# Design review: a nanobody against the bacterial toxin ribonuclease VapC

The target is ribonuclease VapC from bacteria, possibly one domain of the full protein.

Target sequence: MSASLDANVVLRLLLNDVPKQHDAAVALLQAGGTFVVSDIALVETVFVLGRAYGLTREQQREAIHGLVILPQIVANASLFDRALALYVKHPKLSFEDCYLVTSADMTANQPLYTFDRKLASQTDAHLLVTA

Starting nanobody, numbered sequentially along the chain: QVQLVESGGGLVQAGGSLRLSCAASGFTLSDYNNHWYRQAPGKEREWVAAIYSWGGYIHYADSVKGRFTISRDNAKNTVYLQMNSLKPEDTAVYYCNVSGVSAKVGLSNYWGQGTQVTVSA

Co-folded model of the target and the binder:
């Protein structure tokens, strides 16, 4: 059976701080099948882990990596491993920007054009120059 | 053979301290997320504190923040809960939980038998 998980289900799996919800999520995964976690759900999960829970960038990287390599989970693991490595390396960049530049490269749609000088100077993104 | 054994519970007066221990055998605790839960009579099980495998991230329930400290001794394969400034509301059976969401430990969930903590007024 194939289904999808939203960011809140992922958060309960990762944190186990709401026992009933965690137990329900575990039971779902143990019943068999595979579960898609979309890029949007993962980006939201990264954001919430940092903003609401105060995880460091390295802790966010470790948590997401552990999830996306589970055999029950279908996600863009290679994309997120690379985006999170960039995120850890560059404390001034948002994860969303790290995702965008990484996705552009991995889908052969480089360069990412941006008006953000930090993103352009620290990554393969290109500053869009105005006349 | 996987086992979790809690100890350190007992009777203590309000304002006092206790240290709970959860000793593990059959696996390496630091590969897992380690949690303490508690359950008071007639109430649902409540999450208390966690130390996670992700760089040792620590998280507390609001009701215990500043009073309780979770820690792990990897050499002894043991998780601790230092409970200070205890209140009668902290009276419960405390459970050690070990869970995982990673390639190394998969999707796993283990419980100890519990240890009673009673805080008298």
């Amino acid at each position: 059976m194939s289904a999808s998980l939203d960011a809140n289900v992922v958060l309960r799996l990762l944190l186990n701080d709401v026992p009933k919800q965690h137990d329900a999520a575990v039971a779902l995964l143990q019943a068999g099948g595979t579960f898609v976690v979309s890029d949007i759900a993962l980006v939201e999960t990264v954001f919430v882990l940092g903003r609401a829970y105060g995880l460091t960038r390295e802790q966010q990287r470790e948590a997401i990596h552990g999830l996306v390599i589970l055999p029950q989970i279908v996600a863009n693991a290679s994309l997120f491993d690379r985006a999170l490595a960039l995120y850890v390396k560059h404390p001034k960049l948002s994860f969303e920007d790290c995702y965008l530049v990484t996705s552009a490269d991995m889908t052969a749609n480089q360069p990412l054009y941006t008006f953000d000088r930090k993103l352009a100077s620290q990554t393969d993104a290109h500053l869009l120059v105005t006349a | 053979q996987v086992q979790l054994v809690e100890s350190g519970g007992g009777l203590v007066q309000a304002g006092g301290s206790l240290r709970l221990s959860c000793a593990a055998s059959g696996f390496t605790l630091s590969d897992y997320n380690n949690h303490w839960y508690r359950q008071a009579p007639g109430k649902e099980r409540e999450w208390v504190a966690a130390i996670y495998s992700w760089g040792g991230y620590i998280h507390y329930a609001d009701s215990v923040k500043g009073r309780f400290t979770i820690s792990r001794d990897n050499a002894k394969n043991t998780v601790y809960l230092q409970m200070n400034s205890l209140k009668p509301e902290d009276t419960a059976v405390y459970y050690c939980n070990v869970s995982g969401v990673s390639a190394k430990v998969g999707l796993s969930n283990y419980w100890g038998q519990g240890t009673q903590v009673t805080v008298s007024a």

Every structure and every outcome below is a model's prediction, and none has been tested at the bench.

## 1. Glycine 56 to leucine

The first candidate carried one substitution in CDR2, glycine 56 to leucine, and it ranked far worse than the starting design. Gly56 had only grazed the target's Gln59, and Leu56 found no lasting contact of its own. Around it, the binder's Tyr52 shifted toward the target's Asn16 and Asp17, while the framework residue Tyr37 lost its hydrogen bond to the backbone of Asn16 and its contact with Pro19. The likely reason is size: a bulky side chain where there had been none may have disturbed the fit. The starting design remained the best design so far.

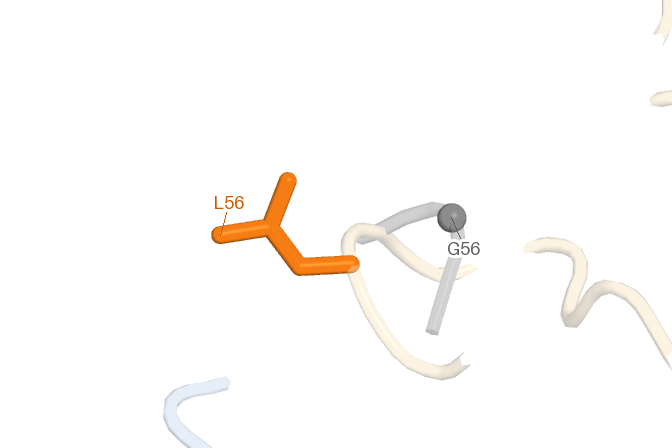
Close-up of glycine 56 to leucine, with the old side chain in gray and the new one in orange; target residues are blue in these views, but none lies close enough to be drawn here. These views use one predicted model apiece and draw its polar contacts as dashes; the description keeps to bonds found in a majority of the models.

## 2. Serine 53 to lysine

Serine 53 to lysine, also in CDR2, came out behind in the prediction. Ser53 had made slight contact with the target's Glu62. Lysine might be expected to pair with that acidic residue, yet Lys53 settled on no steady partner, and the hydrogen bond between the binder's Asn97, in CDR3, and the target's Asn16 disappeared. Perhaps a charged side chain without a fixed partner gave nothing back for being held near the surface. The starting design was kept.

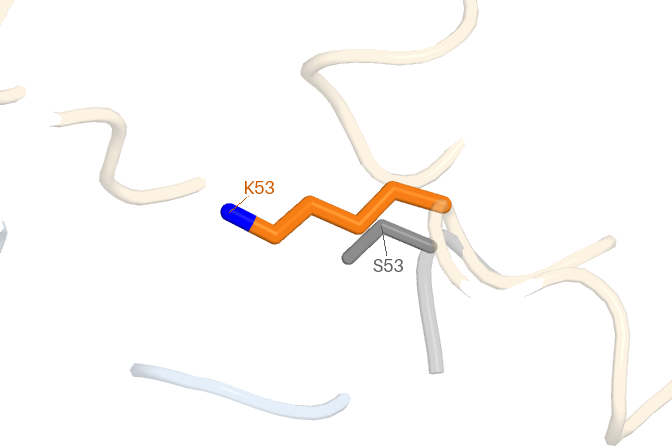
Close-up of serine 53 to lysine, with no target residue near enough to be drawn.

## 3. Glycine 106 to asparagine

This candidate changed CDR3, glycine 106 to asparagine, and its predicted affinity was lower. Gly106 had lightly touched the target's Leu70, while Asn106 held no lasting contact. Elsewhere, the binder's Tyr57 lost its packing against the target's Tyr53, and Tyr37 lost its hydrogen bond to the Asn16 backbone. Tyr52 exchanged a hydrogen bond to the backbone of Leu15 for one to that of Asn16, and the binder's His59 moved against Asp17. A larger, polar side chain probably suits the neighborhood of a leucine poorly. The starting design still led.

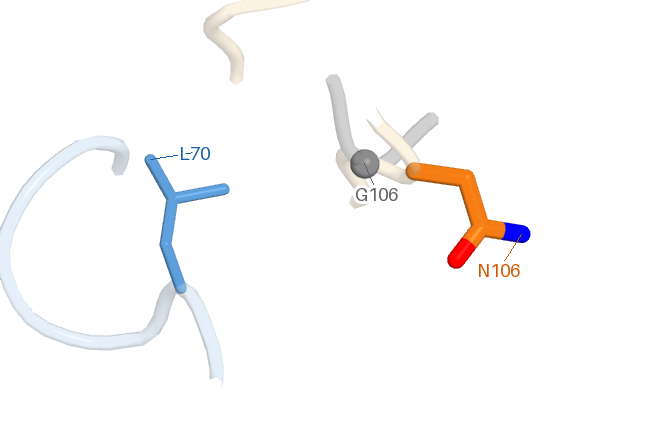
Close-up of glycine 106 to asparagine, beside the target's Leu70.

## 4. Tryptophan 54 to tyrosine

Tryptophan 54 to tyrosine, in CDR2, brought a large predicted loss. Trp54 had lain across a broad patch of the target: Leu14, Leu15, Leu55, Gln59, Glu62 and Ala63. Tyr54 kept only Leu14, Glu62 and Ala63. The binder's Asn97 also lost its hydrogen bond to Asn16. Tyrosine is aromatic too, so the inference is about size: the smaller ring seems unable to cover the same patch. The starting design stayed in place.

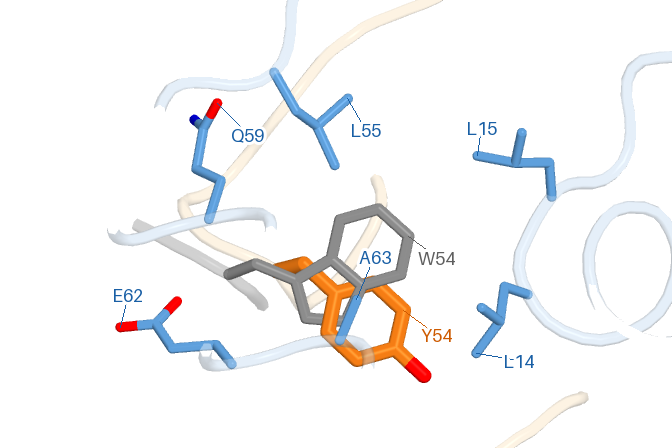
Close-up of tryptophan 54 to tyrosine, among the target's Leu14, Leu15, Leu55, Gln59, Glu62 and Ala63.

## 5. Histidine 59 to leucine, serine 99 to glutamate, valine 101 to phenylalanine

Three substitutions were made together, histidine 59 to leucine in CDR2 and serine 99 to glutamate and valine 101 to phenylalanine in CDR3, and this candidate ranked better. Leu59 kept the contact with the target's Tyr53 and added Asp17. Ser99 had only brushed Asn16, whereas Glu99 formed a hydrogen bond with His22 and packed against it. Phe101 rested on Leu13 and Leu70, giving up Val101's contacts with Leu14 and Leu67. Tyr52 now made hydrogen bonds to both the side chain and the backbone of Asn16, although Tyr37 lost its own contacts there.

The acidic side chain facing a histidine is a plausible source of the gain, but the three changes were not separated, so none can be credited. All three were carried forward in the new best design so far.

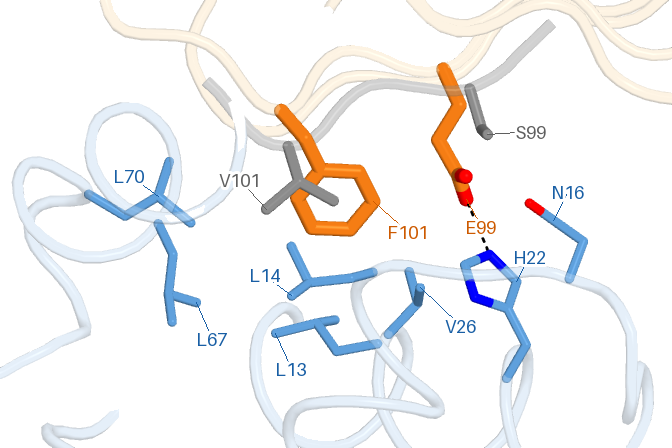
Close-up of valine 101 to phenylalanine and serine 99 to glutamate, with the target's Leu13, Leu14, Asn16, His22, Val26, Leu67 and Leu70.

## 6. Alanine 103 to leucine

Alanine 103 to leucine, in CDR3, ranked about level with the best design so far. Ala103 had sat against the target's Ile69, and Leu103 did the same, with no other change in contacts. The site appears to accept a larger hydrophobic side chain without profiting from it. Alanine was retained, and the design from candidate 5 remained the reference.

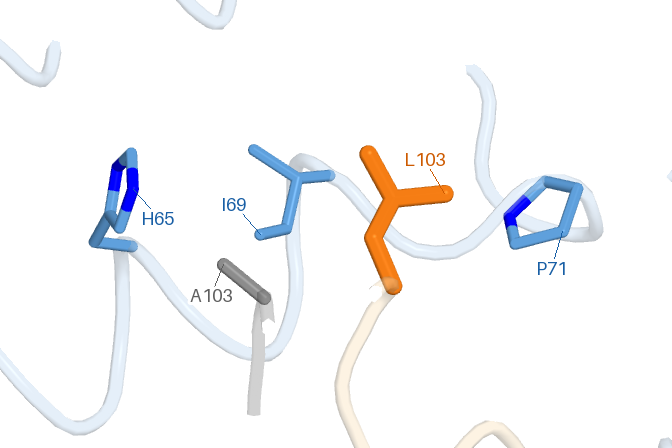
Close-up of alanine 103 to leucine, near the target's His65, Ile69 and Pro71.

## 7. Tyrosine 57 to asparagine

Tyrosine 57 to asparagine, in CDR2, ranked far worse. Tyr57 had packed against the target's Tyr53, Leu55 and Gln59, and its side chain had made a hydrogen bond to the backbone of Tyr53. With Asn57 the model no longer settled on a trustworthy binding arrangement, so the new contacts cannot be read. Asparagine is polar but has no aromatic ring, which probably left the packing surface unfilled. The best design so far did not change.

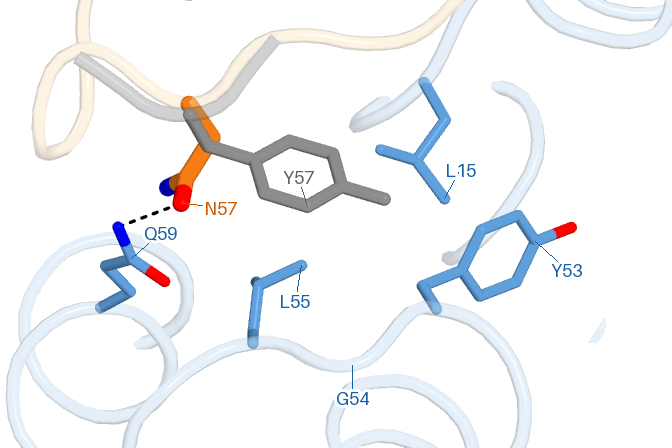
Close-up of tyrosine 57 to asparagine, with the target's Leu15, Tyr53, Gly54, Leu55 and Gln59.

## 8. Tryptophan 54 to threonine, glutamate 99 to histidine, alanine 103 to tryptophan

This candidate combined tryptophan 54 to threonine in CDR2 with glutamate 99 to histidine and alanine 103 to tryptophan in CDR3, and it fell far behind in the prediction. The parent's Trp54 covered the broad patch from Leu14 to Ala63, Glu99 held His22, and Ala103 touched Ile69. No reliable placement was predicted for the variant. Threonine is much smaller than tryptophan, and even tyrosine at 54 had cost heavily, so that change is a likely contributor. The other two cannot be judged from this result. The parent was kept.

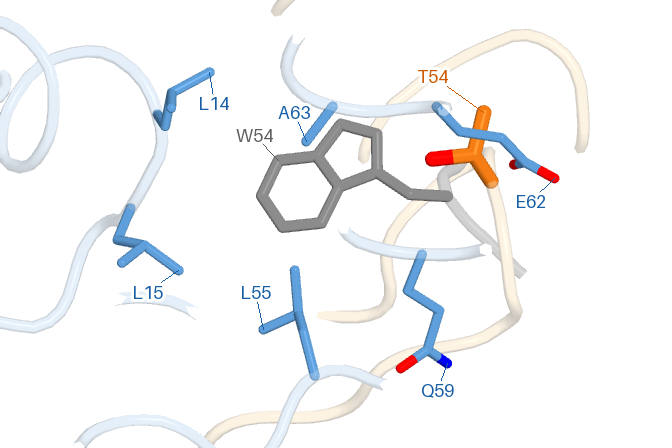
Close-up of tryptophan 54 to threonine, laid onto the earlier design's pose, with the target's Leu14, Leu15, Leu55, Gln59, Glu62 and Ala63.

## 9. Tyrosine 52 to arginine

A large predicted loss followed tyrosine 52 to arginine in CDR2. Tyr52 had packed against the target's Leu15 while its side chain made hydrogen bonds to Asn16, to both backbone and side chain. With Arg52, the model gave no dependable binding arrangement. Arginine can form hydrogen bonds, but it is charged and lacks a ring, so it is probably a poor substitute beside a leucine. The best design so far kept its tyrosine.

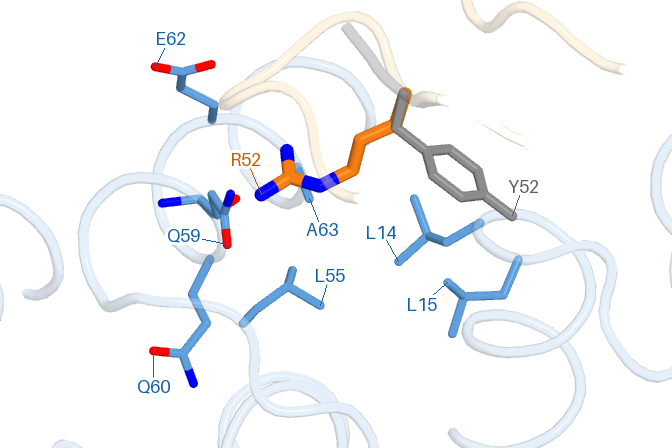
Close-up of tyrosine 52 to arginine, laid onto the earlier design's pose, with the target's Leu14, Leu15, Leu55, Gln59, Gln60, Glu62 and Ala63.

## 10. Tyrosine 57 to arginine

Tyrosine 57 to arginine returned to the CDR2 position tried with asparagine, and it too ranked far worse. The contacts at stake were the same: packing on the target's Tyr53, Leu55 and Gln59, and the hydrogen bond to the Tyr53 backbone. Once more the predicted placement was too uncertain to interpret. Arginine is long, so reach alone seems not to be enough where an aromatic ring has been removed. The best design so far stood.

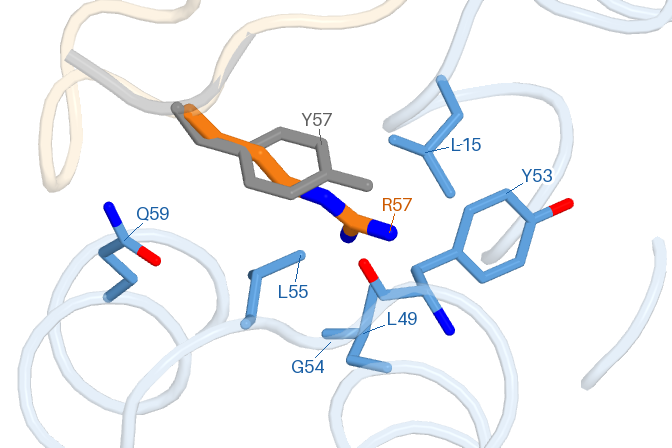
Close-up of tyrosine 57 to arginine, laid onto the earlier design's pose, with the target's Leu15, Leu49, Tyr53, Gly54, Leu55 and Gln59.

## 11. Tyrosine 57 to glutamate, alanine 103 to threonine, leucine 107 to phenylalanine

Tyrosine 57 to glutamate in CDR2 was joined by alanine 103 to threonine and leucine 107 to phenylalanine in CDR3, and predicted affinity was far lower. Before the change, Tyr57 held Tyr53, Leu55 and Gln59, Ala103 met Ile69, and Leu107 packed against Leu29 and Gln30. None of these contacts could be followed into the variant, whose pose was not credible. Replacing the Tyr57 ring with a charged side chain is a reasonable suspect, but the trio leaves the shares unresolved. Nothing was carried forward.

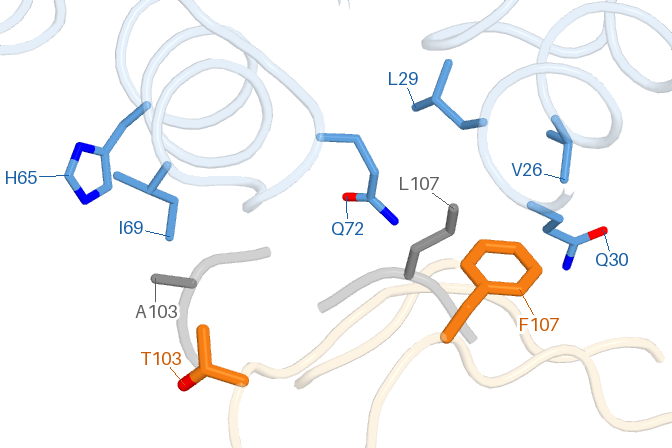
Close-up of leucine 107 to phenylalanine and alanine 103 to threonine, laid onto the earlier design's pose, with the target's Val26, Leu29, Gln30, His65, Ile69 and Gln72.

## 12. Tyrosine 57 to aspartate

On its own, tyrosine 57 to aspartate came out far behind. The CDR2 tyrosine's packing and its hydrogen bond to the target's Tyr53 backbone were again what was put at risk, and again no confident arrangement replaced them. Aspartate is short, charged and not aromatic, so it probably cannot fill the space beside Tyr53 and Leu55. The parent design continued.

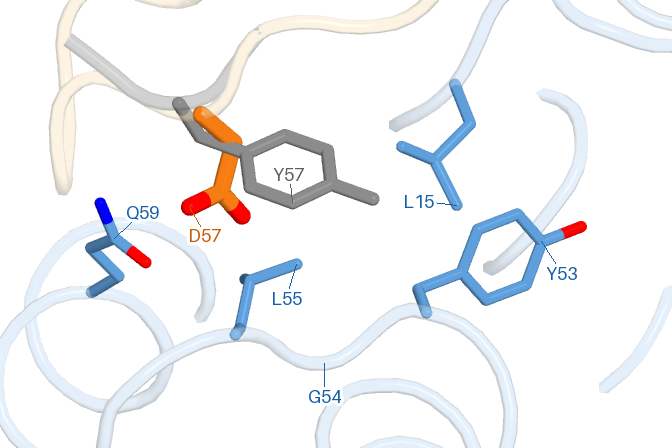
Close-up of tyrosine 57 to aspartate, laid onto the earlier design's pose, with the target's Leu15, Tyr53, Gly54, Leu55 and Gln59.

## 13. Tyrosine 57 to leucine

Tyrosine 57 to leucine put a hydrophobic side chain at the same CDR2 position, and the predicted loss was again large. Leucine could in principle pack near the target's Leu55, but it has neither the ring nor the hydroxyl of tyrosine and cannot make the side-chain hydrogen bond to the Tyr53 backbone. The model found no secure pose. Greasiness alone therefore seems insufficient here. Tyr57 was retained.

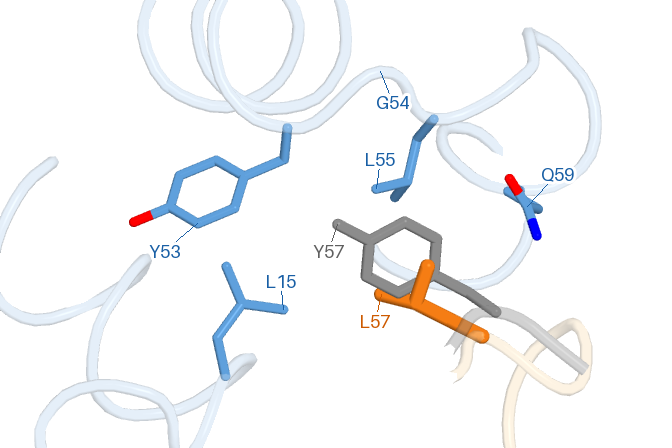
Close-up of tyrosine 57 to leucine, with the target's Leu15, Tyr53, Gly54, Leu55 and Gln59.

## 14. Glycine 56 to alanine, tyrosine 57 to arginine, alanine 103 to valine

Glycine 56 to alanine and tyrosine 57 to arginine in CDR2 came with alanine 103 to valine in CDR3, and the candidate ranked far worse. Gly56 had little contact to lose, Ala103 had its place on the target's Ile69, and Tyr57 had the most at stake. The predicted pose was unreliable. Arginine at 57 had already brought a loss of this size alone, so its missing ring may account for the result; the effects of Ala56 and Val103 remain unknown. The best design so far was unchanged.

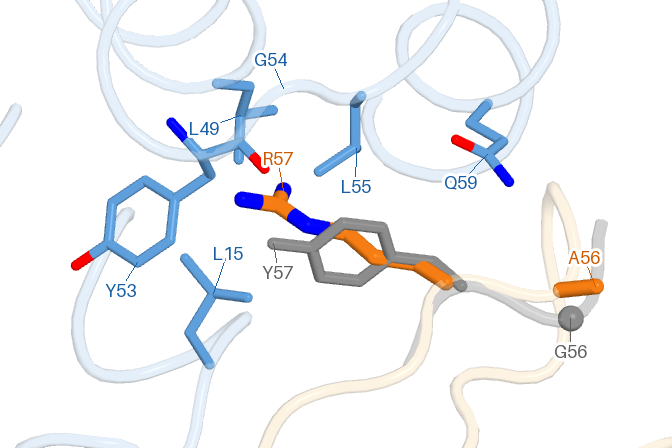
Close-up of tyrosine 57 to arginine and glycine 56 to alanine, laid onto the earlier design's pose, with the target's Leu15, Leu49, Tyr53, Gly54, Leu55 and Gln59.

## 15. Leucine 59 to asparagine

Leucine 59 to asparagine, in CDR2, made almost no difference to the ranking. Leu59 had packed against the target's Asp17 and Tyr53. Asn59 made only light contact with Leu15 and Asp17, and Tyr52 lost its hydrogen bond to the Asn16 side chain. With so little change in the outcome, these contacts probably contribute modestly. Leucine was kept.

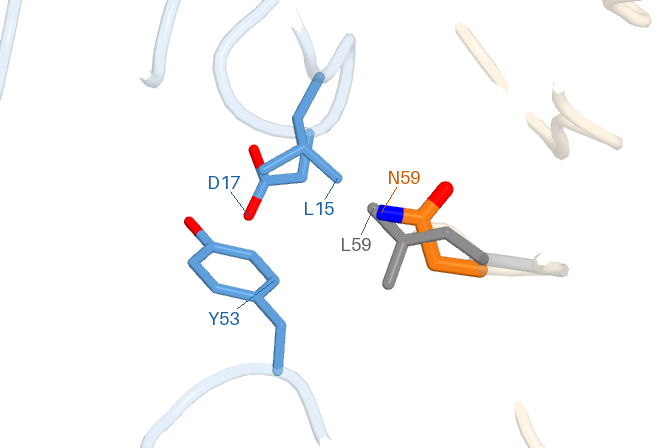
Close-up of leucine 59 to asparagine, with the target's Leu15, Asp17 and Tyr53.

## 16. Asparagine 33 to histidine

Asparagine 33 to histidine, in CDR1, ranked better. Neither Asn33 nor His33 made a steady contact with the target, and no other contact changed, so the interface does not explain the predicted gain. His33 was carried forward, making this the new best design so far.

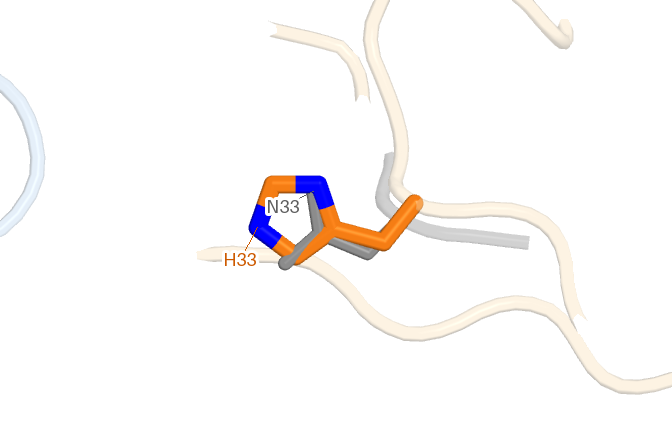
Close-up of asparagine 33 to histidine, with no target residue near enough to be drawn.

## 17. Serine 53 to tyrosine, tryptophan 54 to phenylalanine, leucine 59 to isoleucine

Three CDR2 substitutions, serine 53 to tyrosine, tryptophan 54 to phenylalanine and leucine 59 to isoleucine, gave a candidate that ranked far worse. Tyr53 gained real contacts, packing against the target's Ala63 and Gly66 with a hydrogen bond to the Ala63 backbone. Phe54, however, lost Trp54's contacts with Leu14 and Gln59, and Ile59 lost Tyr53 of the target. The smaller ring at 54 may again have been costly, though the combination does not prove it. The parent with His33 was kept.

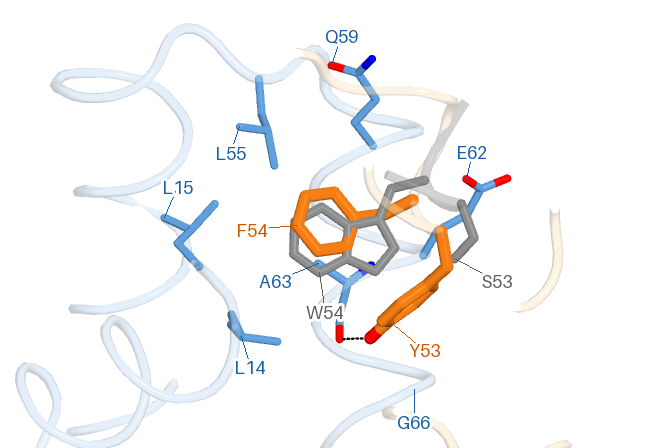
Close-up of tryptophan 54 to phenylalanine and serine 53 to tyrosine, with the target's Leu14, Leu15, Leu55, Gln59, Glu62, Ala63 and Gly66.

## 18. Serine 53 to tyrosine

Serine 53 to tyrosine, now alone, came out ahead in the prediction. Tyr53 made only light contact with the target's Glu62 and Gly66, Tyr52 gained packing on Asn16, and Trp54 gave up Gln59. These modest shifts do not fully explain the gain, though a larger aromatic side chain may offer more surface at the edge of the site. The result also points to phenylalanine 54, isoleucine 59 or their combination as the trouble in the previous candidate. Tyr53 was carried forward.

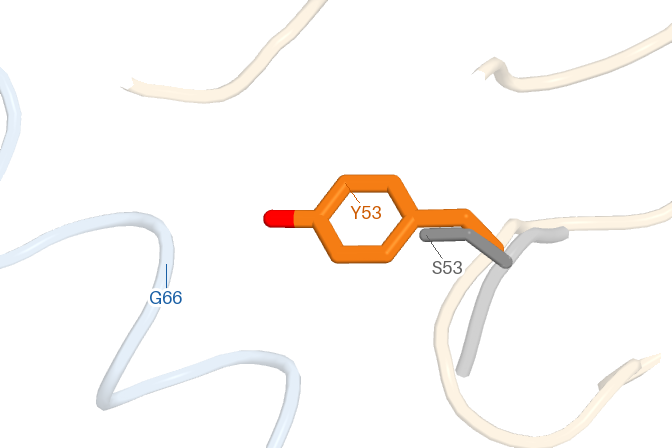
Close-up of serine 53 to tyrosine, beside the target's Gly66.

## The resulting design

Candidate 18 is the best overall, and it ranked far better than the starting design. It carries His33, Tyr53, Leu59, Glu99 and Phe101.

Final nanobody: QVQLVESGGGLVQAGGSLRLSCAASGFTLSDYHNHWYRQAPGKEREWVAAIYYWGGYILYADSVKGRFTISRDNAKNTVYLQMNSLKPEDTAVYYCNVEGFSAKVGLSNYWGQGTQVTVSA

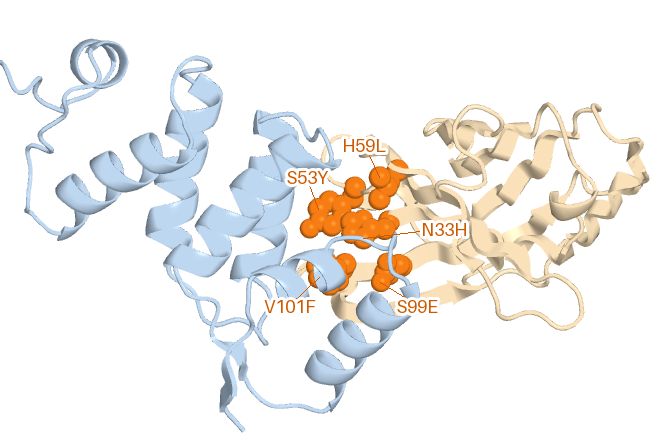
The whole final complex, with the target in pale blue, the binder in pale orange and the side chains that differ from the start as orange spheres.

## What this target wants from a binder

The predictions favor an aromatic CDR2 centered on Trp54 and Tyr57. Position 54 faces a broad, mostly hydrophobic patch and favors the full size of tryptophan: tyrosine alone was far worse, and threonine and phenylalanine appeared only in losing combinations. Position 57 favors tyrosine, which pairs a ring with a hydrogen bond to the target's Tyr53 backbone. Asparagine, arginine, aspartate and leucine each failed there alone, and glutamate failed in company. Tyr52 is also best kept, though only arginine was tried against it.

Nearby, position 53 favors tyrosine over serine and disfavors lysine. Position 59 looks tolerant, since leucine and asparagine ranked alike. Leucine at 56 and asparagine at 106 are best avoided, as both glycines seem to prefer being left small.

In CDR3, Glu99 near His22 and Phe101 on Leu13, Leu14 and Leu70 belong to a favorable set, but their separate value is unproven. Position 103 accepts alanine or leucine against Ile69. Leu107 packs on Leu29 and Gln30 and is a sensible residue to keep, though phenylalanine there was never tested alone. In the framework, Glu44 forms a salt bridge with Lys20 that no candidate challenged. His33 is favored for reasons the contacts do not show.